Shaping an antibody against a bacterial cold-shock protein

The target was a cold-shock protein from Pandoraea sputorum, with this sequence: MPRGTVKSFDKVKGFGYITPEGGDSAAQGIYVNASAIAPPSPEPRELTEGQTVFYQIVKDPRGHVQAAYVRVVESV

The binder, an antibody Fv, started as: VH: EVQLVESGGGLVQPGRSLRLSCTTSGFTFSSSSMSWFRQAPGKGLEWVGFISTKEYGGTAEYAAFVKGRFTISRDDSRSIAYLQMTSLKPEDTAVYYCSRLSPPSPENEYWGQGTLVTVSS VL: DILMTQTPLSLSVTPGQPASISCKSSQSLLREFLTTYLYWYLQKPGQSPQLLIYEASKRASGVPERFSGSGSGTDFTLKIRRVEAEDVGVYYCMQALESPITFGQGTKVEIK

This is the structural model for those sequences.
């Protein structure tokens, strides 16, 4: 299951980017839409820079990749 | 300034081959998936296929009508996408467009001006 | 394949009046935890298609506010609040949820 770190998330526009684990933090990262955030999640659905997440990759017929089924990893 | 310029169109006889080129500049080609569309004269838009980036395998997908006759490829060093067409039929007559479709983020989408392919005796 | 059906196929509008174009998909485009892969394009006479609306309702960069998109599931609508002469051309809806990418038949908008 892919894991990564939230690089950025625009709470007004409802999208952001995830840096994959082991990925280049200077790269833009993998697009994530607020609608891709799976329960349990805060309301409104949003992410915060620096959060660790699990996610899946979805490819579309335009050849684009984005994160789906995104879940924030809870720390104890 | 972003540019996409299709070239290689023209009049060809049925059964022949033609290679279209999509020459690009002004964006990072190697990190962009590239798509081909066509539009028969007076008709609507039809998807031909796309090619992914090398990061995601550099693989292509095609519409069913292609039936193995077309091949999409890319040359990242020259920033060119190709559409190799073989066994051309009159129904392949169309303006062919290359495009870098909008990524999921609100970035710009780019289309070339198209190149006309006419398949006729 | 997901079939996209547009209505009307032709629309003649007096400048300054509203216009509305419907697009229906043969399958729901709604997927839990995914964006809506529904797009609207305008192809002006003699030009390449240009993106107007992405993700059903979001205006592309540089698109005037008079254009708006709405809808979910199988039923989508493009509205032009006040049609201007520069808005003439053929409008297409497109789905990119599943391969193959498919377009509606197009709606020709012209000024009367």
């Amino acid at each position: 299951m892919p894991r990564g770190t939230v690089k950025s998330f625009d709470k007004v526009k409802g999208f952001g980017y995830i840096t994959p684990e082991g990925g280049d933090s200077a790269a833009q990262g993998i697009y994530v839409n607020a609608s891709a955030i799976a329960p349990p999640s805060p309301e409104p659905r949003e992410l915060t820079e620096g959060q660790t997440v699990f996610y899946q990759i979805v490819k579309d017929p335009r050849g684009h990749v984005q994160a789906a089924y995104v879940r924030v990893v809870e720390s104890v | 300034e972003v540019q996409l310029v299709e070239s290689g169109g023209g009049l060809v006889q049925p059964g022949r081959s033609l290679r279209l080129s999509c020459t690009t500049s002004g964006f990072t080609f190697s990190s962009s998936s590239m798509s081909w569309f066509r539009q028969a004269p007076g008709k609507g838009l039809e998807w031909v296929g796309f090619i992914s980036t090398k990061e995601y395998g550099g693989t292509a997908e095609y519409a069913a009508f292609v039936k193995g006759r077309f091949t999409i490829s890319r040359d990242d060093s020259r920033s060119i996408a190709y559409l190799q067409m073989t066994s051309l039929k009159p129904e392949d007559t169309a303006v062919y467009y290359c495009s870098r479709l909008s990524p999921p983020s609100p970035e710009n989408e780019y289309w070339g001006q198209g190149t006309l392919v006419t398949v006729s005796s | 394949d997901i079939l996209m059906t547009q209505t009307p196929l032709s629309l003649s509008v007096t400048p300054g009046q509203p216009a509305s174009i419907s697009c229906k998909s043969s399958q729901s485009l709604l997927r839990e935890f995914l964006t809506t892969y529904l797009y609207w394009y305008l192809q002006k006479p003699g030009q390449s298609p240009q993106l107007l609306i992405y993700e059903a309702s979001k205006r592309a960069s540089g698109v005037p506010e008079r254009f708006s998109g709405s809808g979910s599931g199988t039923d989508f609508t493009l509205k032009i609040r006040r049609v201007e002469a520069e808005d003439v051309g053929v409008y297409y809806c497109m789905q990119a949820l599943e391969s193959p990418i498919t377009f509606g038949q197009g709606t020709k908008v012209e000024i009367k």

The site combined strands bearing the aromatic Phe15, Tyr17 and Tyr31, a patch from Ser35 to Pro39, and a stretch from Lys59 to Gln66 that looped around Pro61 and Arg62. All structures and outcomes here were computed rather than measured, with effects on binding inferred from models of the complex.

Binder residues are marked HC for the heavy chain or LC for the light, and numbered sequentially along each; unmarked residues are the target's. Each design was built on the best so far, called the template.

We begin with HC serine 105 to glutamate. The serine lay against Phe15 and Tyr31 and hydrogen-bonded to Tyr17. Predicted binding was essentially unchanged, and the template stayed. The glutamate only grazed Tyr17 and Gln28, suggesting that the serine's contacts had contributed little.

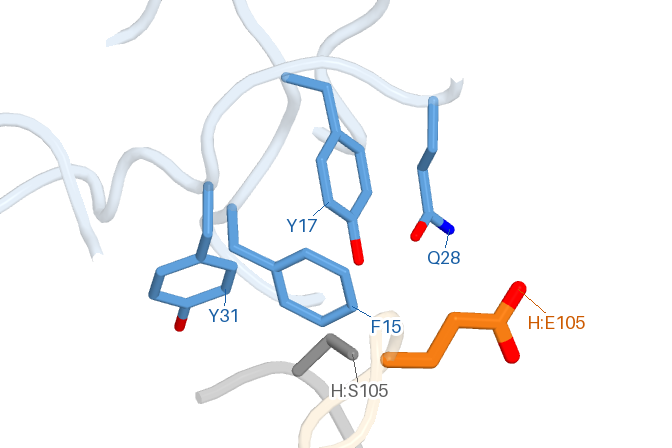
HC serine 105 to glutamate, with the old side chain gray, the new one orange, and target Phe15, Tyr17, Gln28 and Tyr31 blue. In every panel, a dashed line is a polar contact in that particular model; the text counts only contacts that most of the models share.

The next design combined HC glutamate 107 to leucine, LC tyrosine 39 to alanine and LC alanine 96 to valine. The glutamate had no consistent partner, while both LC residues touched Arg62, the tyrosine with a hydrogen bond. These mutations were predicted to weaken binding and were dropped. The complex could not be modelled reliably, so disruption around Arg62 remained a guess.

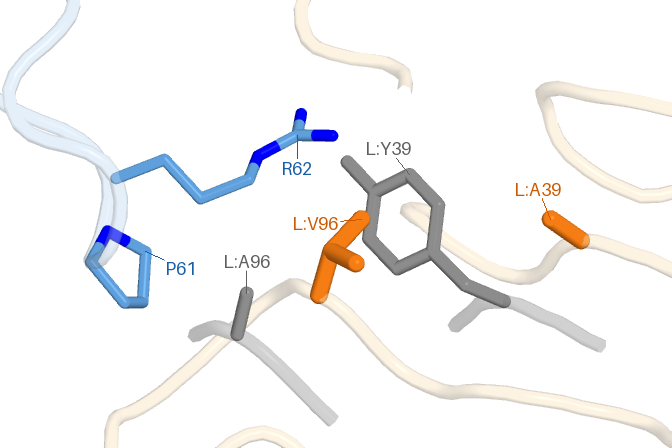
LC alanine 96 to valine and LC tyrosine 39 to alanine, with Pro61 and Arg62.

Then came HC serine 102 to aspartate, HC proline 104 to serine and LC lysine 58 to arginine. Backbone hydrogen bonds had linked HC Ser102 to Arg62 and His64, and the proline to Tyr31; the lysine brushed Lys13 and Asn33. Predicted binding held level, leaving the template in place. HC Asp102 had no stable contact, but HC Ser104 bonded to Tyr17 and Gln28, and LC Arg58 to the backbone of Lys13 and Gly14. Gains and losses may have cancelled.

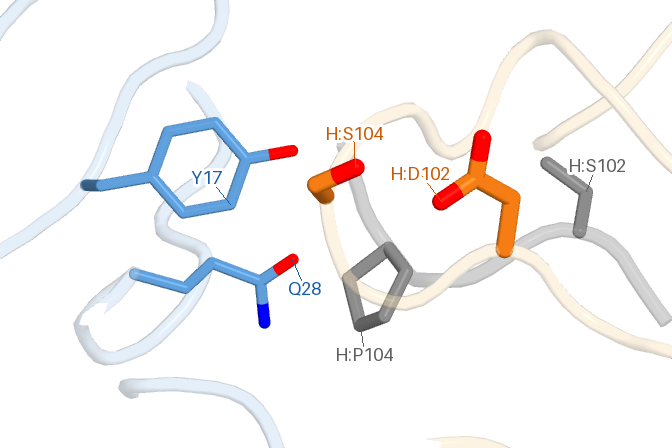
HC proline 104 to serine and HC serine 102 to aspartate, with Tyr17 and Gln28.

HC proline 104 to histidine, tried alone, replaced a ring resting on Tyr31 and His64. The design was predicted to bind about equally well and was not adopted. Histidine still met Tyr31 while HC Pro103 settled against His64, perhaps compensating.

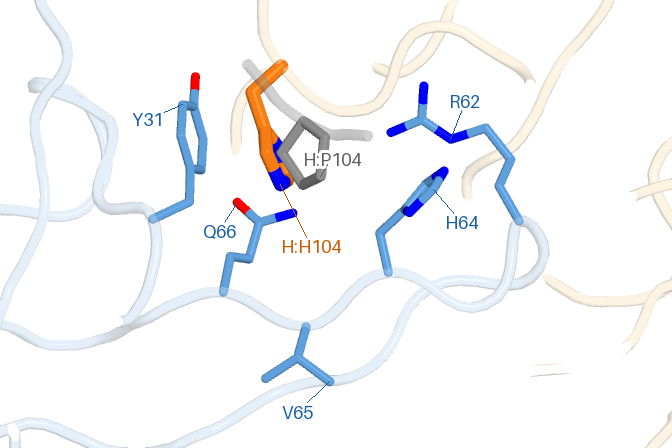
HC proline 104 to histidine, with Tyr31, Arg62 and His64.

Another design joined HC serine 33 to histidine, HC serine 105 to tyrosine and LC phenylalanine 33 to tyrosine. The first serine bonded to the Gly63 backbone, the second met the aromatic strands, and the phenylalanine covered Ala36, Ala38, Pro39 and Tyr69. It was predicted to bind worse and was set aside. No dependable pose emerged, though three enlarged side chains might have crowded the interface.

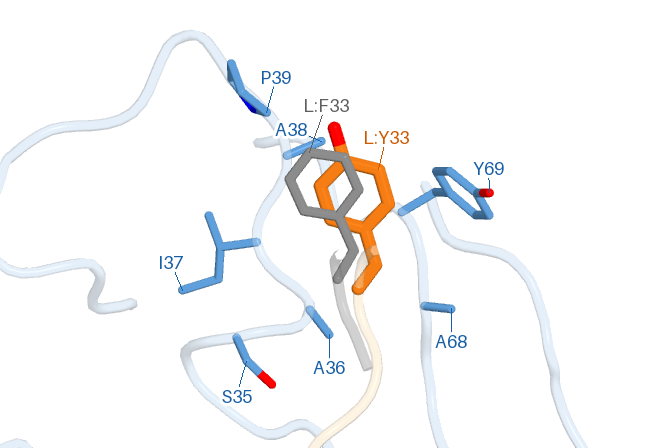
LC phenylalanine 33 to tyrosine, with Ala36, Ala38, Pro39 and Tyr69.

Within the third heavy-chain binding loop, HC leucine 101 to tyrosine accompanied HC proline 103 to leucine and HC proline 104 to alanine. The old residues had, respectively, touched Arg62, grazed His64, and rested on Tyr31 and His64. Together the mutations were predicted to strengthen binding greatly, and this became the template.

The antibody shifted on the target. HC Tyr101 lay against both Arg62 and His64, HC Leu103 against Tyr31, Asp60 and His64, and HC Ala104 against Gln28; the latter two also made backbone hydrogen bonds to Tyr17. Removing the prolines may have let the loop refit, although this design alone could not apportion credit.

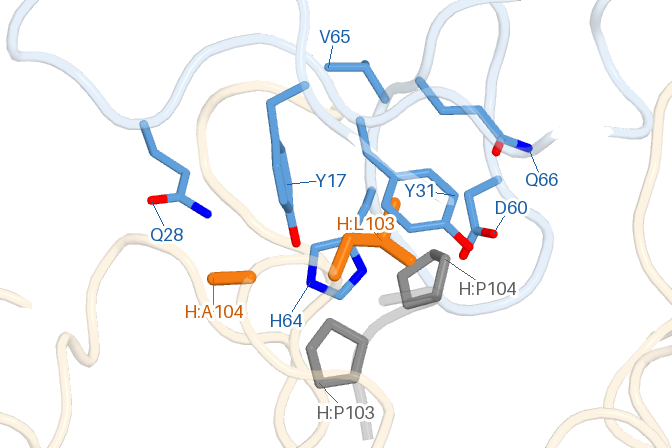
HC proline 104 to alanine and HC proline 103 to leucine, with Tyr17, Gln28, Tyr31, Asp60 and His64.

HC serine 31 to aspartate altered a residue whose backbone bonded to His64. The result was predicted to bind better and took over as template. That bond persisted, and LC Phe33 picked up contact with Pro39. A favorable charge near the target's basic stretch was possible, but the contacts did not really explain the gain.

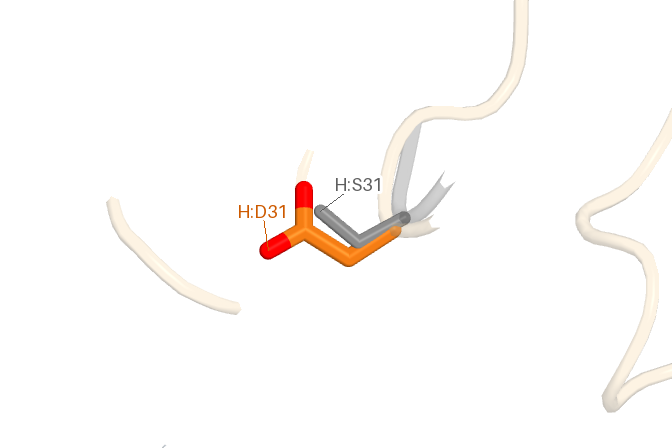
HC serine 31 to aspartate, with no target residue near enough to draw.

Next were HC leucine 103 to valine, HC alanine 104 to proline and LC tyrosine 37 to lysine. The HC pair held Tyr17 through their backbones, while the tyrosine lay along Asp60, Pro61 and Arg62. Binding was predicted to weaken sharply, and the template stood. Valine touched only His64, proline kept the Tyr17 bond, and lysine formed a salt bridge with Asp60. The new charge pair apparently could not repay the lost packing.

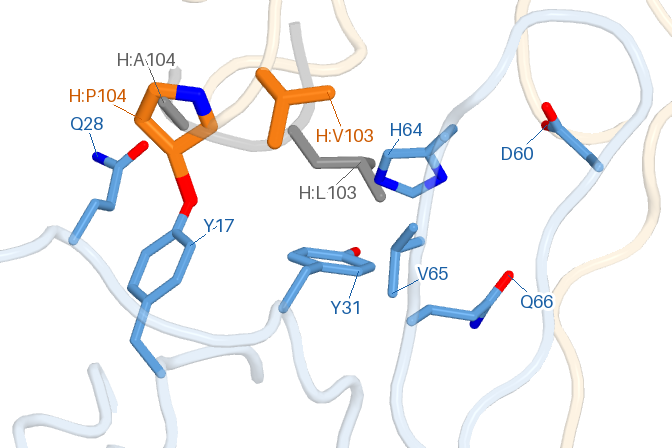
HC leucine 103 to valine and HC alanine 104 to proline, with Tyr17, Gln28, Tyr31 and His64.

HC tyrosine 56 to threonine came with HC alanine 104 to phenylalanine and LC tyrosine 54 to aspartate. The HC tyrosine had covered Lys59, Gly63 and His64, the alanine met Tyr17 and Gln28, and the LC tyrosine touched Phe15. Predicted to bind far worse, the design was discarded. Its placement was uncertain; either stripping two rings or adding bulk to the loop could have hurt.

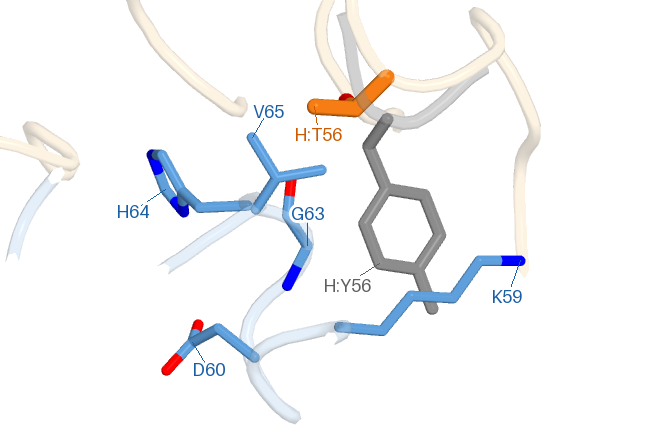
HC tyrosine 56 to threonine, with Lys59, Gly63 and His64.

HC tyrosine 101 to leucine restored the starting residue where the ring spanned Arg62 and His64. This alone was predicted to weaken binding greatly, so tyrosine stayed. Leucine retained the Arg62 contact and the backbone bond to His64, but no longer packed against that histidine. A flat ring probably suited these two planar side chains better than a branched one did.

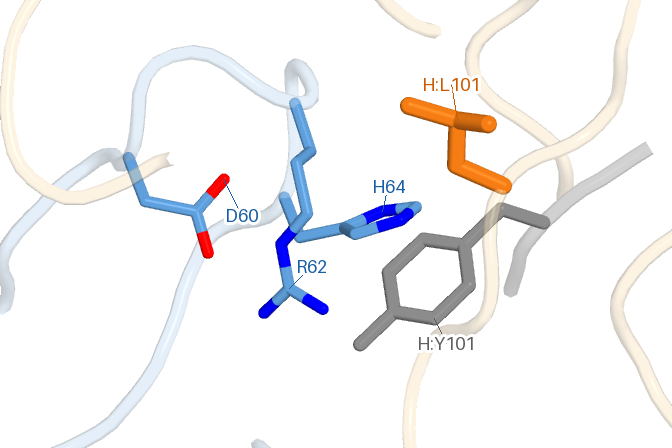
HC tyrosine 101 to leucine, with Asp60, Arg62 and His64.

HC glutamate 109 to tryptophan replaced a salt-bridge partner of Arg62. The prediction was for weaker binding, and glutamate was kept. Tryptophan leaned on Arg62, but the pose moved and HC Leu103 and HC Ala104 lost their bonds to Tyr17. Bulk seemed a poor substitute for complementary charge.

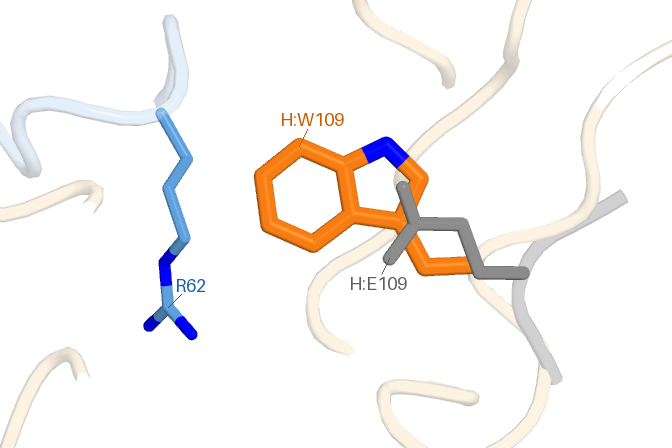
HC glutamate 109 to tryptophan, with Arg62.

HC serine 102 to tyrosine changed a residue that by now only skimmed His64. The design was predicted to bind much worse and went no further. The ring scarcely reached Tyr17 and Gln28, while HC Leu103 lost its Tyr17 bond and HC Ala104 left Gln28. Since aspartate had been tolerated in an earlier combination, the trouble was plausibly size within the refitted loop.

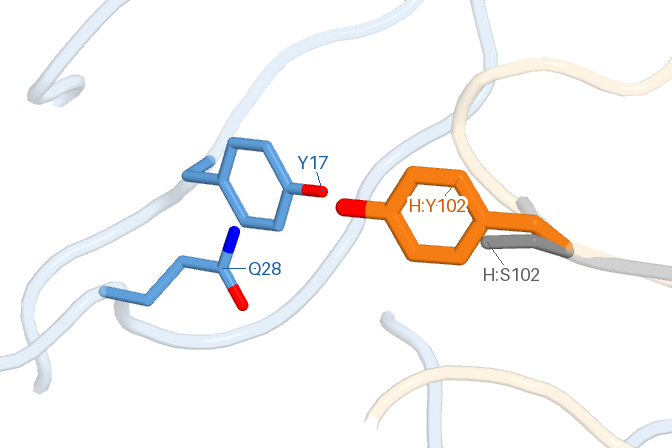
HC serine 102 to tyrosine, with Tyr17 and Gln28.

The following design carried HC aspartate 31 to glutamine, HC serine 52 to lysine and HC threonine 53 to serine. The aspartate's backbone bonded to His64, the serine touched Gly63, and the threonine gripped the Gly63 backbone while resting on His64. The set was predicted to weaken binding and was not retained. Glutamine made only glancing contact, HC Ser53 disengaged, and lysine sat near Lys59. Both charge repulsion and lost hydrogen bonds may have contributed.

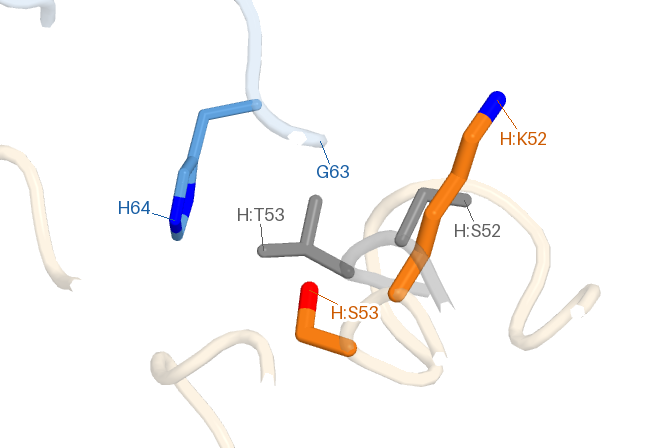
HC threonine 53 to serine and HC serine 52 to lysine, with Gly63 and His64.

HC serine 102 to leucine was grouped with HC leucine 103 to tryptophan and HC glutamate 109 to tryptophan. The originals had, in order, skimmed His64, nestled among Tyr31, Asp60 and His64, and paired with Arg62. Much weaker binding was predicted, so the template remained. There was no trustworthy structure to inspect, but added bulk and the missing negative charge were reasonable suspects.

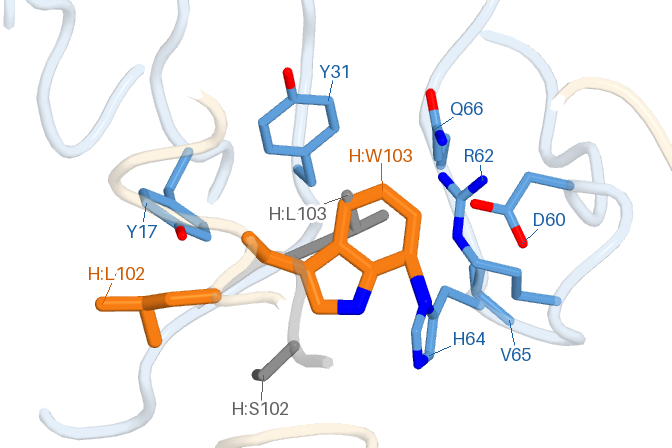
HC leucine 103 to tryptophan and HC serine 102 to leucine, with Tyr17, Tyr31, Asp60 and His64.

HC proline 106 to methionine exchanged a ring lying on Phe15 for a flexible chain. It was predicted to bind far worse and was left behind. Methionine merely brushed Tyr31, and HC Thr53 lost contacts with Gly63 and His64. Proline likely supplied both a compact surface and a constraint on loop shape.

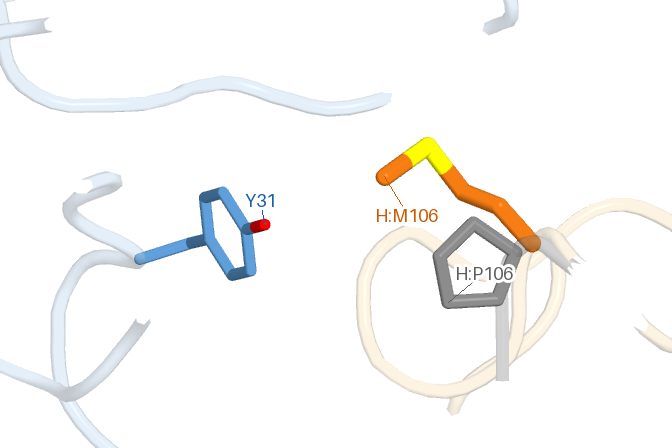
HC proline 106 to methionine, with Tyr31.

At the same contact with Phe15 came HC proline 106 to glutamate. This was predicted to weaken binding, though less severely, and proline stayed. Glutamate found no lasting partner, and the loop's backbone bonds to Tyr17 disappeared, again suggesting a structural role for proline.

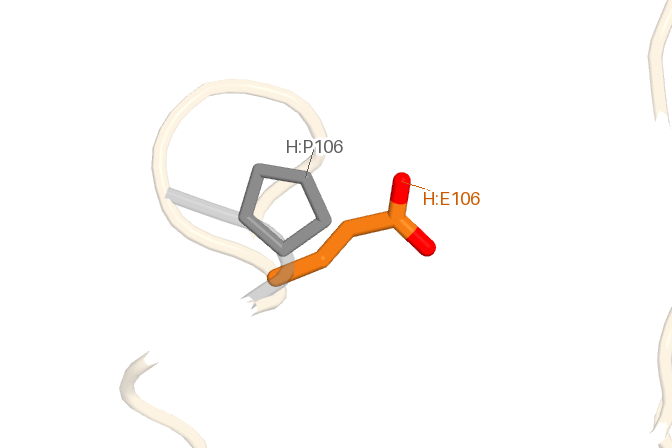
HC proline 106 to glutamate, with no target residue close enough to show.

LC tyrosine 54 to tryptophan enlarged a framework residue that also met Phe15. The design was predicted to bind worse and was passed over. Tryptophan still touched Phe15, while HC Leu103 left Asp60 and HC Pro106 reached Tyr31. These small rearrangements offered no clear explanation.

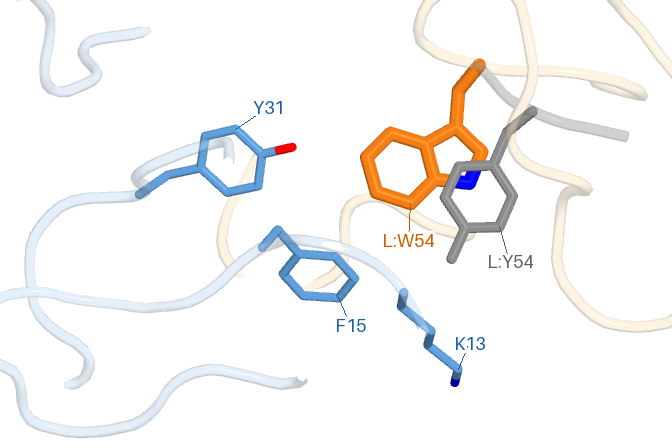
LC tyrosine 54 to tryptophan, with Lys13, Phe15 and Tyr31.

HC aspartate 31 to glutamate was combined with HC tyrosine 101 to arginine and LC tyrosine 37 to phenylalanine. The aspartate had a backbone bond to His64, the HC tyrosine spanned Arg62 and His64, and the LC tyrosine hydrogen-bonded to Asp60. Binding was predicted to weaken greatly, and none was kept. Glutamate lost contact, arginine brought positive charge beside Arg62, and phenylalanine, lacking a hydroxyl, gave up the Asp60 bond. Any of these might have been costly.

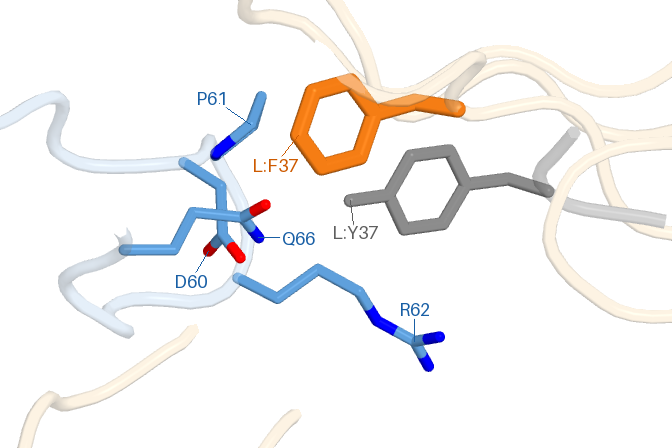
LC tyrosine 37 to phenylalanine, with Asp60, Pro61, Arg62 and Gln66.

The best design overall therefore carried HC serine 31 to aspartate, HC leucine 101 to tyrosine, HC proline 103 to leucine and HC proline 104 to alanine. It was predicted to bind far better than the starting antibody, with a confidently modelled interface. Its sequence was: VH: EVQLVESGGGLVQPGRSLRLSCTTSGFTFSDSSMSWFRQAPGKGLEWVGFISTKEYGGTAEYAAFVKGRFTISRDDSRSIAYLQMTSLKPEDTAVYYCSRYSLASPENEYWGQGTLVTVSS VL: DILMTQTPLSLSVTPGQPASISCKSSQSLLREFLTTYLYWYLQKPGQSPQLLIYEASKRASGVPERFSGSGSGTDFTLKIRRVEAEDVGVYYCMQALESPITFGQGTKVEIK

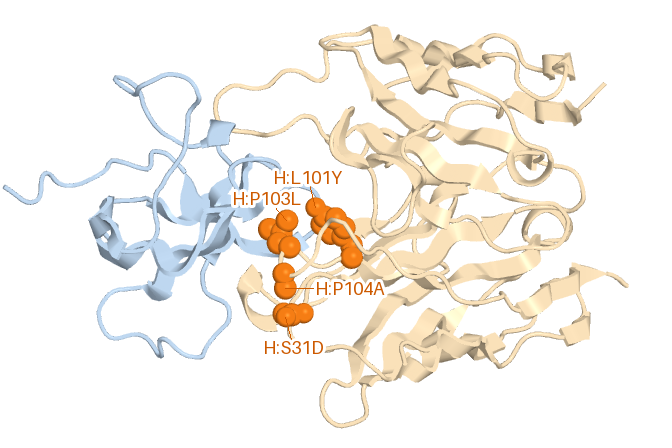
The final complex, with the target pale blue, the binder pale orange and the mutated side chains as orange spheres.

What, then, did this target want? The predictions favored a close fit around Arg62, Gly63 and His64. Single mutations supported an aromatic ring at HC 101 and a negative charge at HC 109. Around them, HC Thr53 held the glycine backbone, HC Tyr56 added packing and LC Tyr37 bonded to Asp60, although these were changed only in combinations. Aspartate was preferred to serine at HC 31, for uncertain reasons.

Across the aromatic strands, the predictions favored leucine at HC 103 with alanine at HC 104, their backbones bonded to Tyr17, and proline at HC 106 with tyrosine at LC 54 against Phe15. LC Phe33 covered the patch around Pro39.

They disfavored bulk at HC 102, tryptophan at HC 109 or LC 54, and replacing HC Pro106. More tentatively, they argued against positive charge beside Lys59 or Arg62. Several designs predicted to bind worse lost contacts away from the mutation itself, so a side chain apparently had to suit both its target partner and the loop around it.